Researcher: A phenylalanine on a helix stands out in this lysine-rich site on the ribonuclease P protein component from Gammaproteobacteria. The binder is a nanobody, and numbering runs sequentially along each chain.

Target: MPTKNKNNSLVECASLKKKNRLLDKKKFDSVFQSPSKTSDKYFTLLFCKNNKSYSRLGLVISKKKCKLAVNRNKIKRIIRESFRTNKNSLNGYDVVVLNKHTTYNGDSSMLRKSLKNHWQKIQG

Starting binder: QVQLQESGGGLVQAGGSLRLSCAVSGSSISELMVGWYRQAPGKQREFVASILDDGTTFYRDSVKGRFTISRDNAKNTVYLQMNSLKPEDTAVYYCNAIDVYAEVPVGPPGYWGQGTQVTVSS

This is the structural model for those sequences.
């Protein structure tokens, strides 16, 4: 299958580095072990200190709160983009982002503002 | 005020089964993330399993396949079915609930029960 290159380069430009992802359910254990919480109208974030010089992000974007895959994927992109632009200030933290039913009442600007406020609360 | 009461602990031989219950009062579990944690003497409290308000479940690797977390919204109760128990599962088991919809400042999350002892003999 020789033709994957062009599509993959666009996806790579938009994505987080592998080290900054909580890639499977095993890695969520660190956050659930001793979490702290911040929550607003749009999102709940669970987070904990890690023993690393970098930050990691996990997503729990529930189908029951949002049935359409296109809308879930849009929210995932907004969260990942916001995290990527703030990840250096979040070094030393693992963070899991959960959606709410009300997440989908916000436009992209409202959601980005909510996430920025959350990142600031985690930093202290 | 939200209160959690664990029950169902006891003494069981290795390979046996127990079902723990976490009865919640003061709030509906349909609005809560509920989890089970355990602490053996001289050890740190450790995560066992969690069920989110939408039914999504998470498990510690060492219990995956042996333990099942579930909820009954009508009884406002969360259960931990523990099968194929091992002596290393011996601990006090605690229920924890987090209100995922509450808009609160940063802090330690949720409410804790008093715990129920599980002892697995070899």

How do they meet?

Modeller: All structures here are computed, so every binding effect is a prediction, not a measurement. That phenylalanine, target F32, lies against binder M33, F47 and F58. In CDR2, binder D53 forms a salt bridge with target K65, while CDR3 hydrogen-bonds along a target strand, largely through backbone atoms.

Researcher: How does L52->V + D99->E + V104->Y affect the favourability of binding?

Modeller: Predicted favourability falls sharply, and no reliable pose emerges. Originally, binder L52 rests on target V60 and L98, D99 makes a backbone hydrogen bond to target K37, and V104 grazes K37 and S39. Without a pose, the loss cannot be traced to one edit.

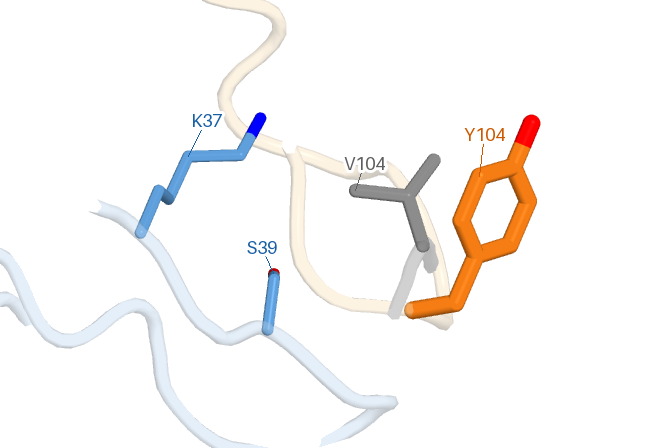
V104->Y beside target K37 and S39, with the old side chain gray, the new one orange and target residues blue. Dashes in these pictures mark polar contacts in a single prediction; some don't hold up in repeat predictions, and the text doesn't count them.

Researcher: Which direction does binding take with Y59->F + I98->G?

Modeller: Steeply downward in the prediction, with no trustworthy placement. Binder Y59 only brushes target D29, and I98 target K37, so lost contacts explain little. Glycine at 98 might loosen the base of CDR3.

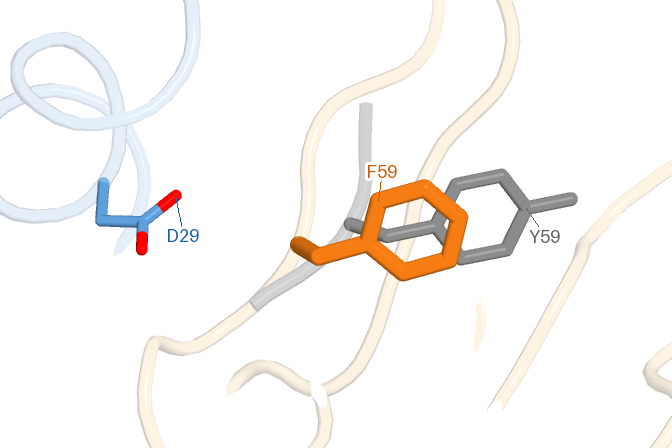
Y59->F near target D29.

Researcher: Should T57->S + P105->L + G107->D keep, gain or lose binding?

Modeller: It is expected to lose a great deal, and its pose is unresolved. Binder T57 and P105 hardly reach target K25 and K37, respectively, while G107 bonds backbone to backbone with K37. Replacing both a proline and a glycine could reshape CDR3.

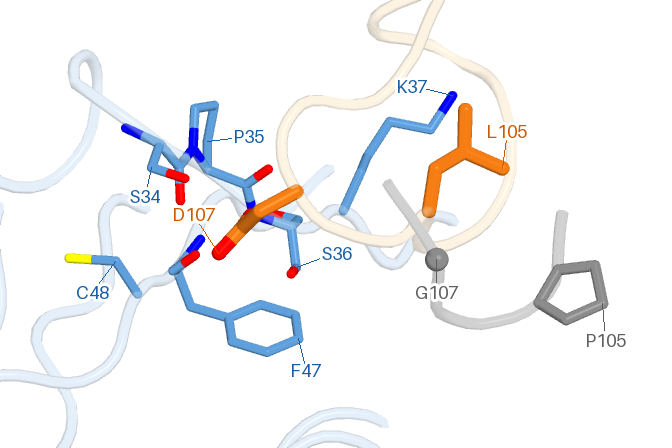
G107->D and P105->L, overlaid on the earlier pose near target S36 and K37.

Researcher: Would E103->R + V106->N help or hurt?

Modeller: Hurt badly, by prediction, leaving no dependable pose. Binder E103 lies against target D40 and bonds to the K41 backbone; V106 touches target F47 and K121. A positive charge near lysines, or the loss of a nonpolar contact, could be responsible.

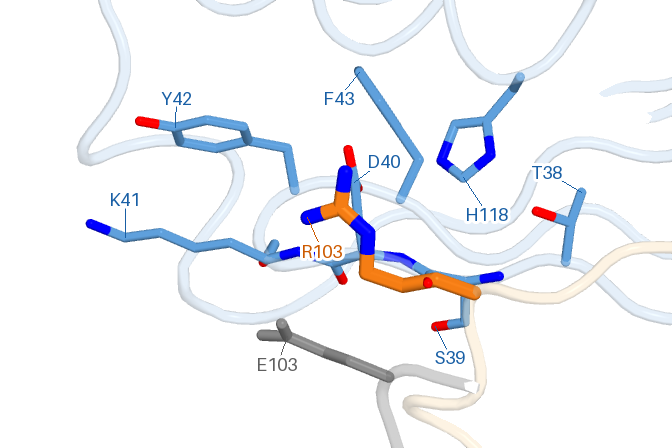
E103->R, overlaid on the earlier pose near target D40 and K41.

Researcher: Is I98->T + D99->L a stronger binder, a weaker one, or no change?

Modeller: A much weaker predicted binder, with no settled position. Both original residues sit by target K37, I98 marginally and D99 through a backbone bond. Leucine could make that bond too, so I suspect altered loop shape.

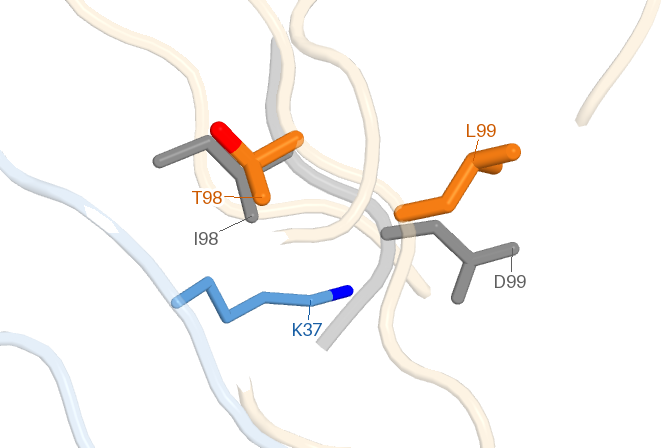
I98->T and D99->L, overlaid on the earlier pose beside target K37.

Researcher: What would F58->Y + V100->A + A102->G do to the grip?

Modeller: The modelled grip weakens greatly, and placement becomes uncertain. Binder F58 nestles against target K25, F28 and F32, where a hydroxyl may fit poorly. V100 and A102 make backbone bonds to target T44 and S39, and trimming them might make CDR3 floppier.

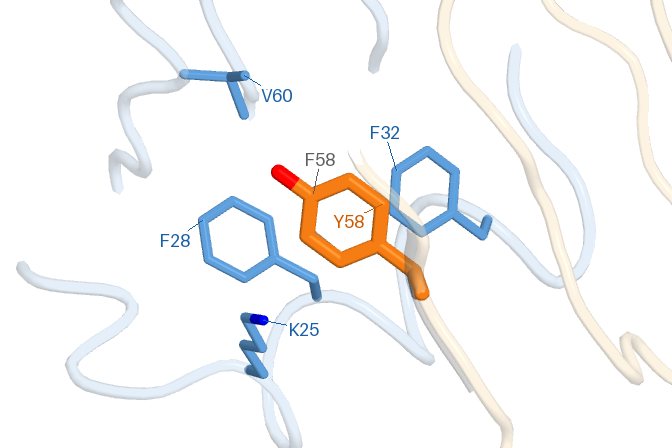
F58->Y, overlaid on the earlier pose among target K25, F28, F32 and V60.

Researcher: How does favourability respond to D54->N + Y59->K + A102->Y?

Modeller: Computed favourability drops a long way, again without a credible pose. Binder D54 hydrogen-bonds to target S62 and touches K64, Y59 skims target D29, and A102 bonds to S39. The edits add positive charge against a basic surface and bulk beside the strand; either might matter.

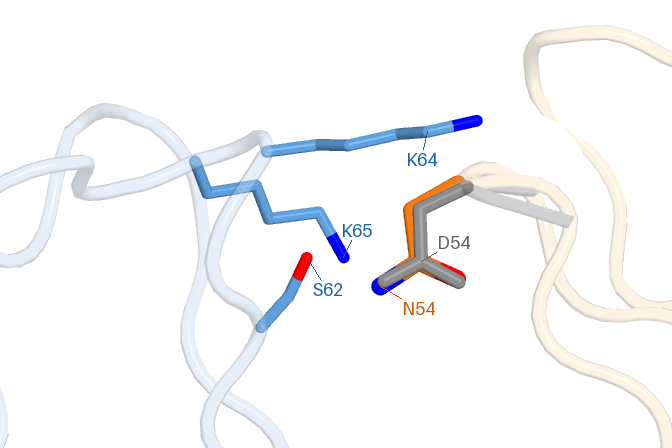
D54->N, overlaid on the earlier pose near target S62, K64 and K65.

Researcher: Which way does binding move with D54->Q + T57->Q?

Modeller: Neither way appreciably, in the prediction, so the starting design remains the running best. Binder Q54 still touches target S62 but gives up the hydrogen bond and the K64 contact, and Q57 stays at the fringe of target K25. Elsewhere, binder Y37 gains contact with target F32, and an unfavourable pairing of binder D61 with target D29 disappears, perhaps compensating.

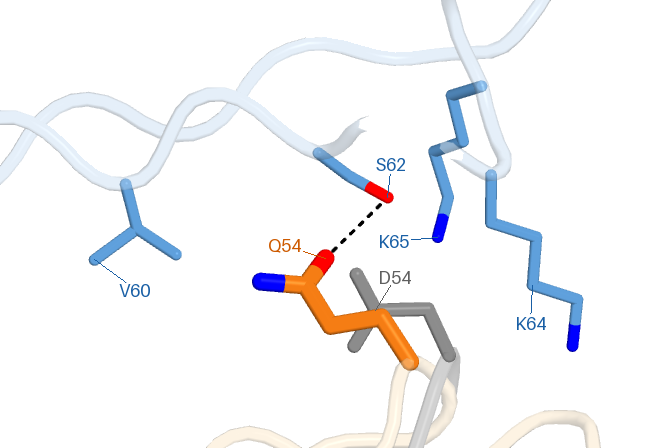
D54->Q beside target S62, K64 and K65.

Researcher: Is V100->I + A102->N likely to keep, gain or lose binding?

Modeller: Likely to gain, the prediction says, and it becomes the running best. The backbone bonds to target T44 and S39 survive, and binder N102 adds a hydrogen bond to target K37. A small amide suits this polar surface, though isoleucine's extra bulk may also contribute.

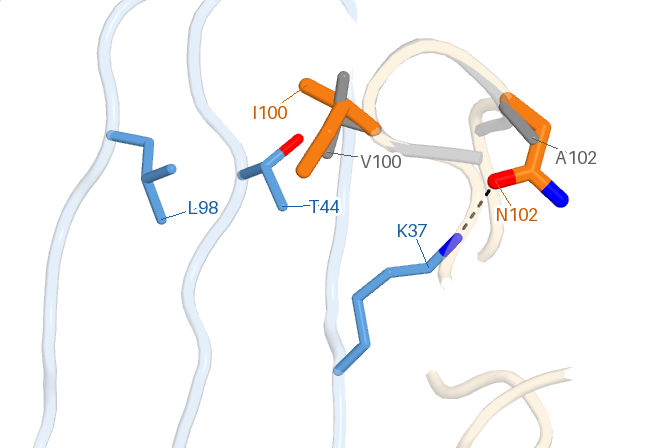
V100->I and A102->N with target K37, T44 and L98.

Researcher: On that design, does Y101->N + E103->W + P105->L help or hurt?

Modeller: It is predicted to hurt severely, with no convincing pose. Binder Y101 had leaned on target K100, E103 on D40 and K41, and P105 lightly on K37. Replacing E103 and introducing L105 each featured in an earlier large loss, making them suspects, though neither appears alone.

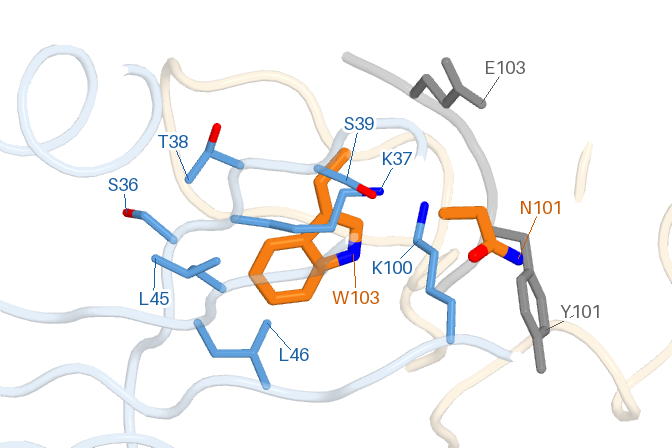
E103->W and Y101->N, overlaid on the earlier pose with target K37, S39 and K100.

Researcher: Where does L52->G + P105->T + G107->R fall: stronger, weaker or unchanged?

Modeller: About unchanged in predicted binding, so it is not kept. Binder G52 loses contact with target V60, while T105 gains a hydrogen bond to target T38. R107 trades glycine's bond with K37 for contact with target F47 and a bond to the K121 backbone, and binder N102 loses its S39 bond. Gains may offset losses, but neither L52 nor G107 looks indispensable.

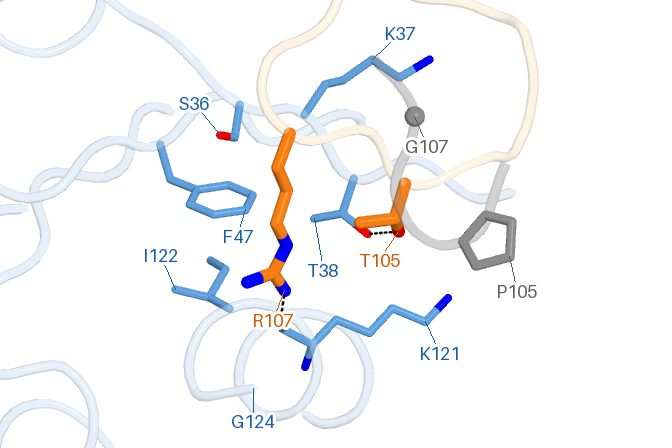
G107->R and P105->T near target T38, F47 and K121, with the old binder overlaid on the new pose.

Researcher: How would D99->N + Y101->E + G107->E change the grip?

Modeller: The predicted grip strengthens, making this the running best. Binder E101 forms a salt bridge with target K65 and a backbone bond to K100. N99 keeps its bond to target K37; E107 loses glycine's and merely grazes S36. Binder N102 and V104 gain backbone bonds to K37, and V106 settles against it, so a better-seated loop may matter as much as the charge.

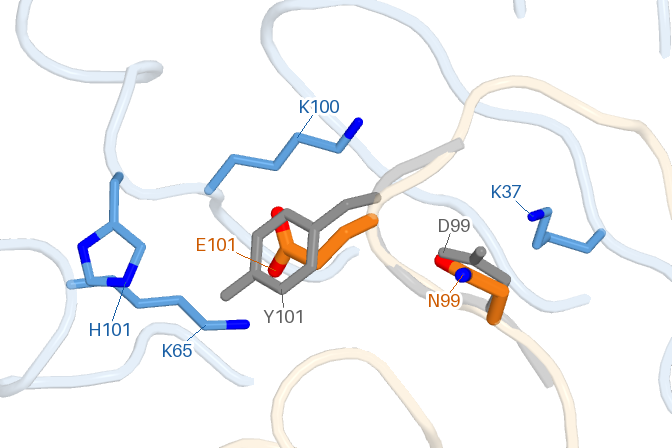
Y101->E and D99->N with target K37, K65 and K100.

Researcher: What happens to favourability with D54->F + I100->R + E107->T?

Modeller: It goes down in the prediction, and the edits are dropped. Binder F54 touches target S62 and K65 without aspartate's hydrogen bond, and T107 remains marginal at S36. R100 keeps isoleucine's contacts with target T44 and L98 and adds hydrogen bonds, but brings positive charge close to K65. That repulsion, with two acids removed, plausibly explains the decline.

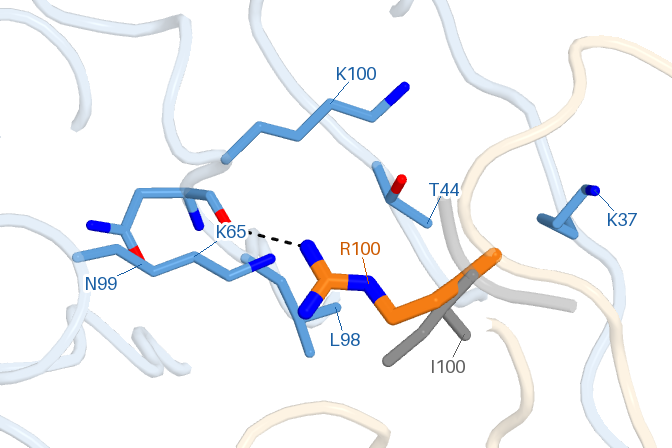
I100->R near target T44, K65 and L98.

Researcher: In which direction does L32->Y + P105->S + P108->D move binding?

Modeller: Upward, as computed, and this is now the running best. Binder S105 replaces proline's faint touch on target K37 with hydrogen bonds to T38 and the S39 backbone. Binder position 32 has no steady contact before or after, and D108 gives up proline's contacts with target S34, P35 and S36. Serine is the most visible explanation, echoing the bond T105 made, though its effect is not isolated.

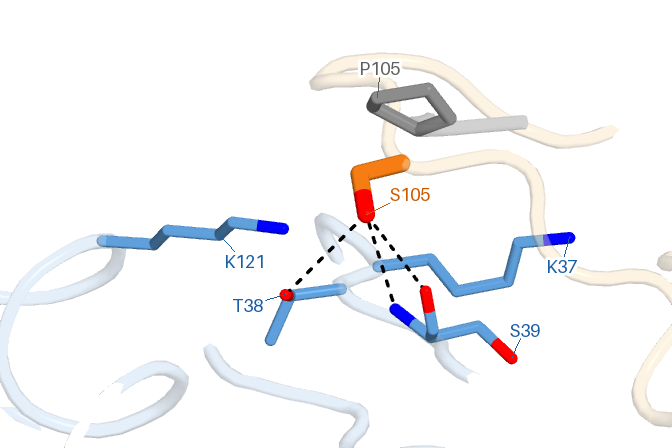
P105->S beside target K37, T38 and S39.

Researcher: Would you expect E101->R + V104->Y to keep, gain or lose binding?

Modeller: It is predicted to keep about the same binding, so the running best stands. Binder R101 loses the salt bridge with target K65, but the backbone bonds from 101 to target K100 and from 104 to K37 persist. That suggests the backbone matters more than the side chains here, and that Y104 need not have caused the first round's loss.

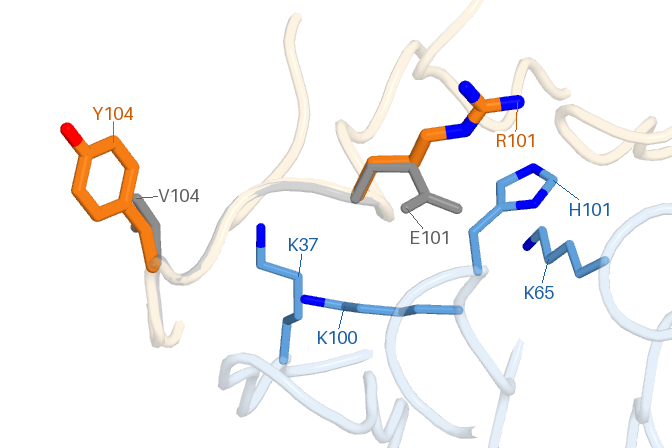
E101->R and V104->Y with target K37, K65 and K100.

Researcher: Does S105->E + E107->N help or hurt?

Modeller: It hurts predicted binding and is not kept. Binder E105 loses serine's bonds to target T38 and S39, and N107 lacks the backbone bond to S36 that E107 makes in the running best. Binder V104 and V106 also lose their backbone bonds to target K37. A new salt bridge from binder D108 to K37 apparently cannot compensate.

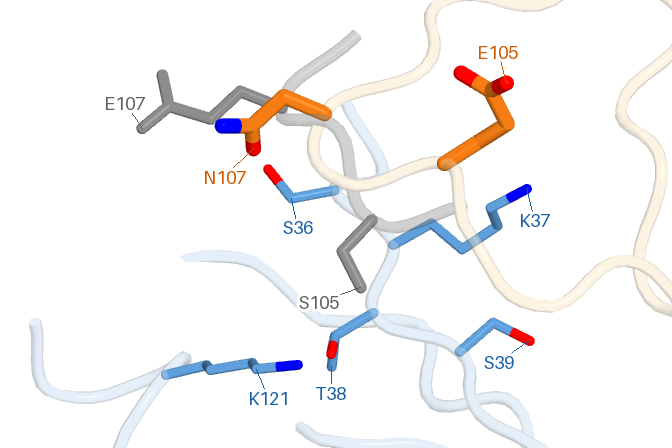
S105->E and E107->N along target S36, K37, T38 and S39.

Researcher: Which design is best overall?

Modeller: The one carrying L32->Y + D99->N + V100->I + Y101->E + A102->N + P105->S + G107->E + P108->D. Its predicted binding is far better than the start's, and its modelled interface is confident.

Final binder: QVQLQESGGGLVQAGGSLRLSCAVSGSSISEYMVGWYRQAPGKQREFVASILDDGTTFYRDSVKGRFTISRDNAKNTVYLQMNSLKPEDTAVYYCNAINIENEVSVEDPGYWGQGTQVTVSS

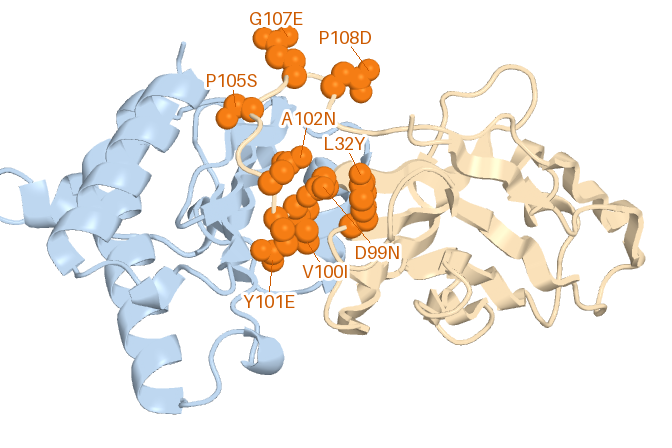
The final complex, with the target pale blue, the binder pale orange and changed side chains as orange spheres.

Researcher: What does this target want from a binder?

Modeller: The predictions favour nonpolar cover for target F32, from binder M33, Y37, F47 and F58, and an acid at binder 53 facing target K65. These persist throughout the retained designs, although only F58 is ever edited.

They also favour a CDR3 that hydrogen-bonds along target S36 to S39, especially K37. That goes with small polar side chains at binder 99, 102 and 105, and isoleucine at 100 against target T44 and L98. Glutamate suits 101 and 107, though the salt bridge from 101 appears dispensable.

The predictions discourage positive charge at binder 100, leucine or glutamate at 105, and replacing I98 or E103. Every edit comes with others, so these preferences remain inferences.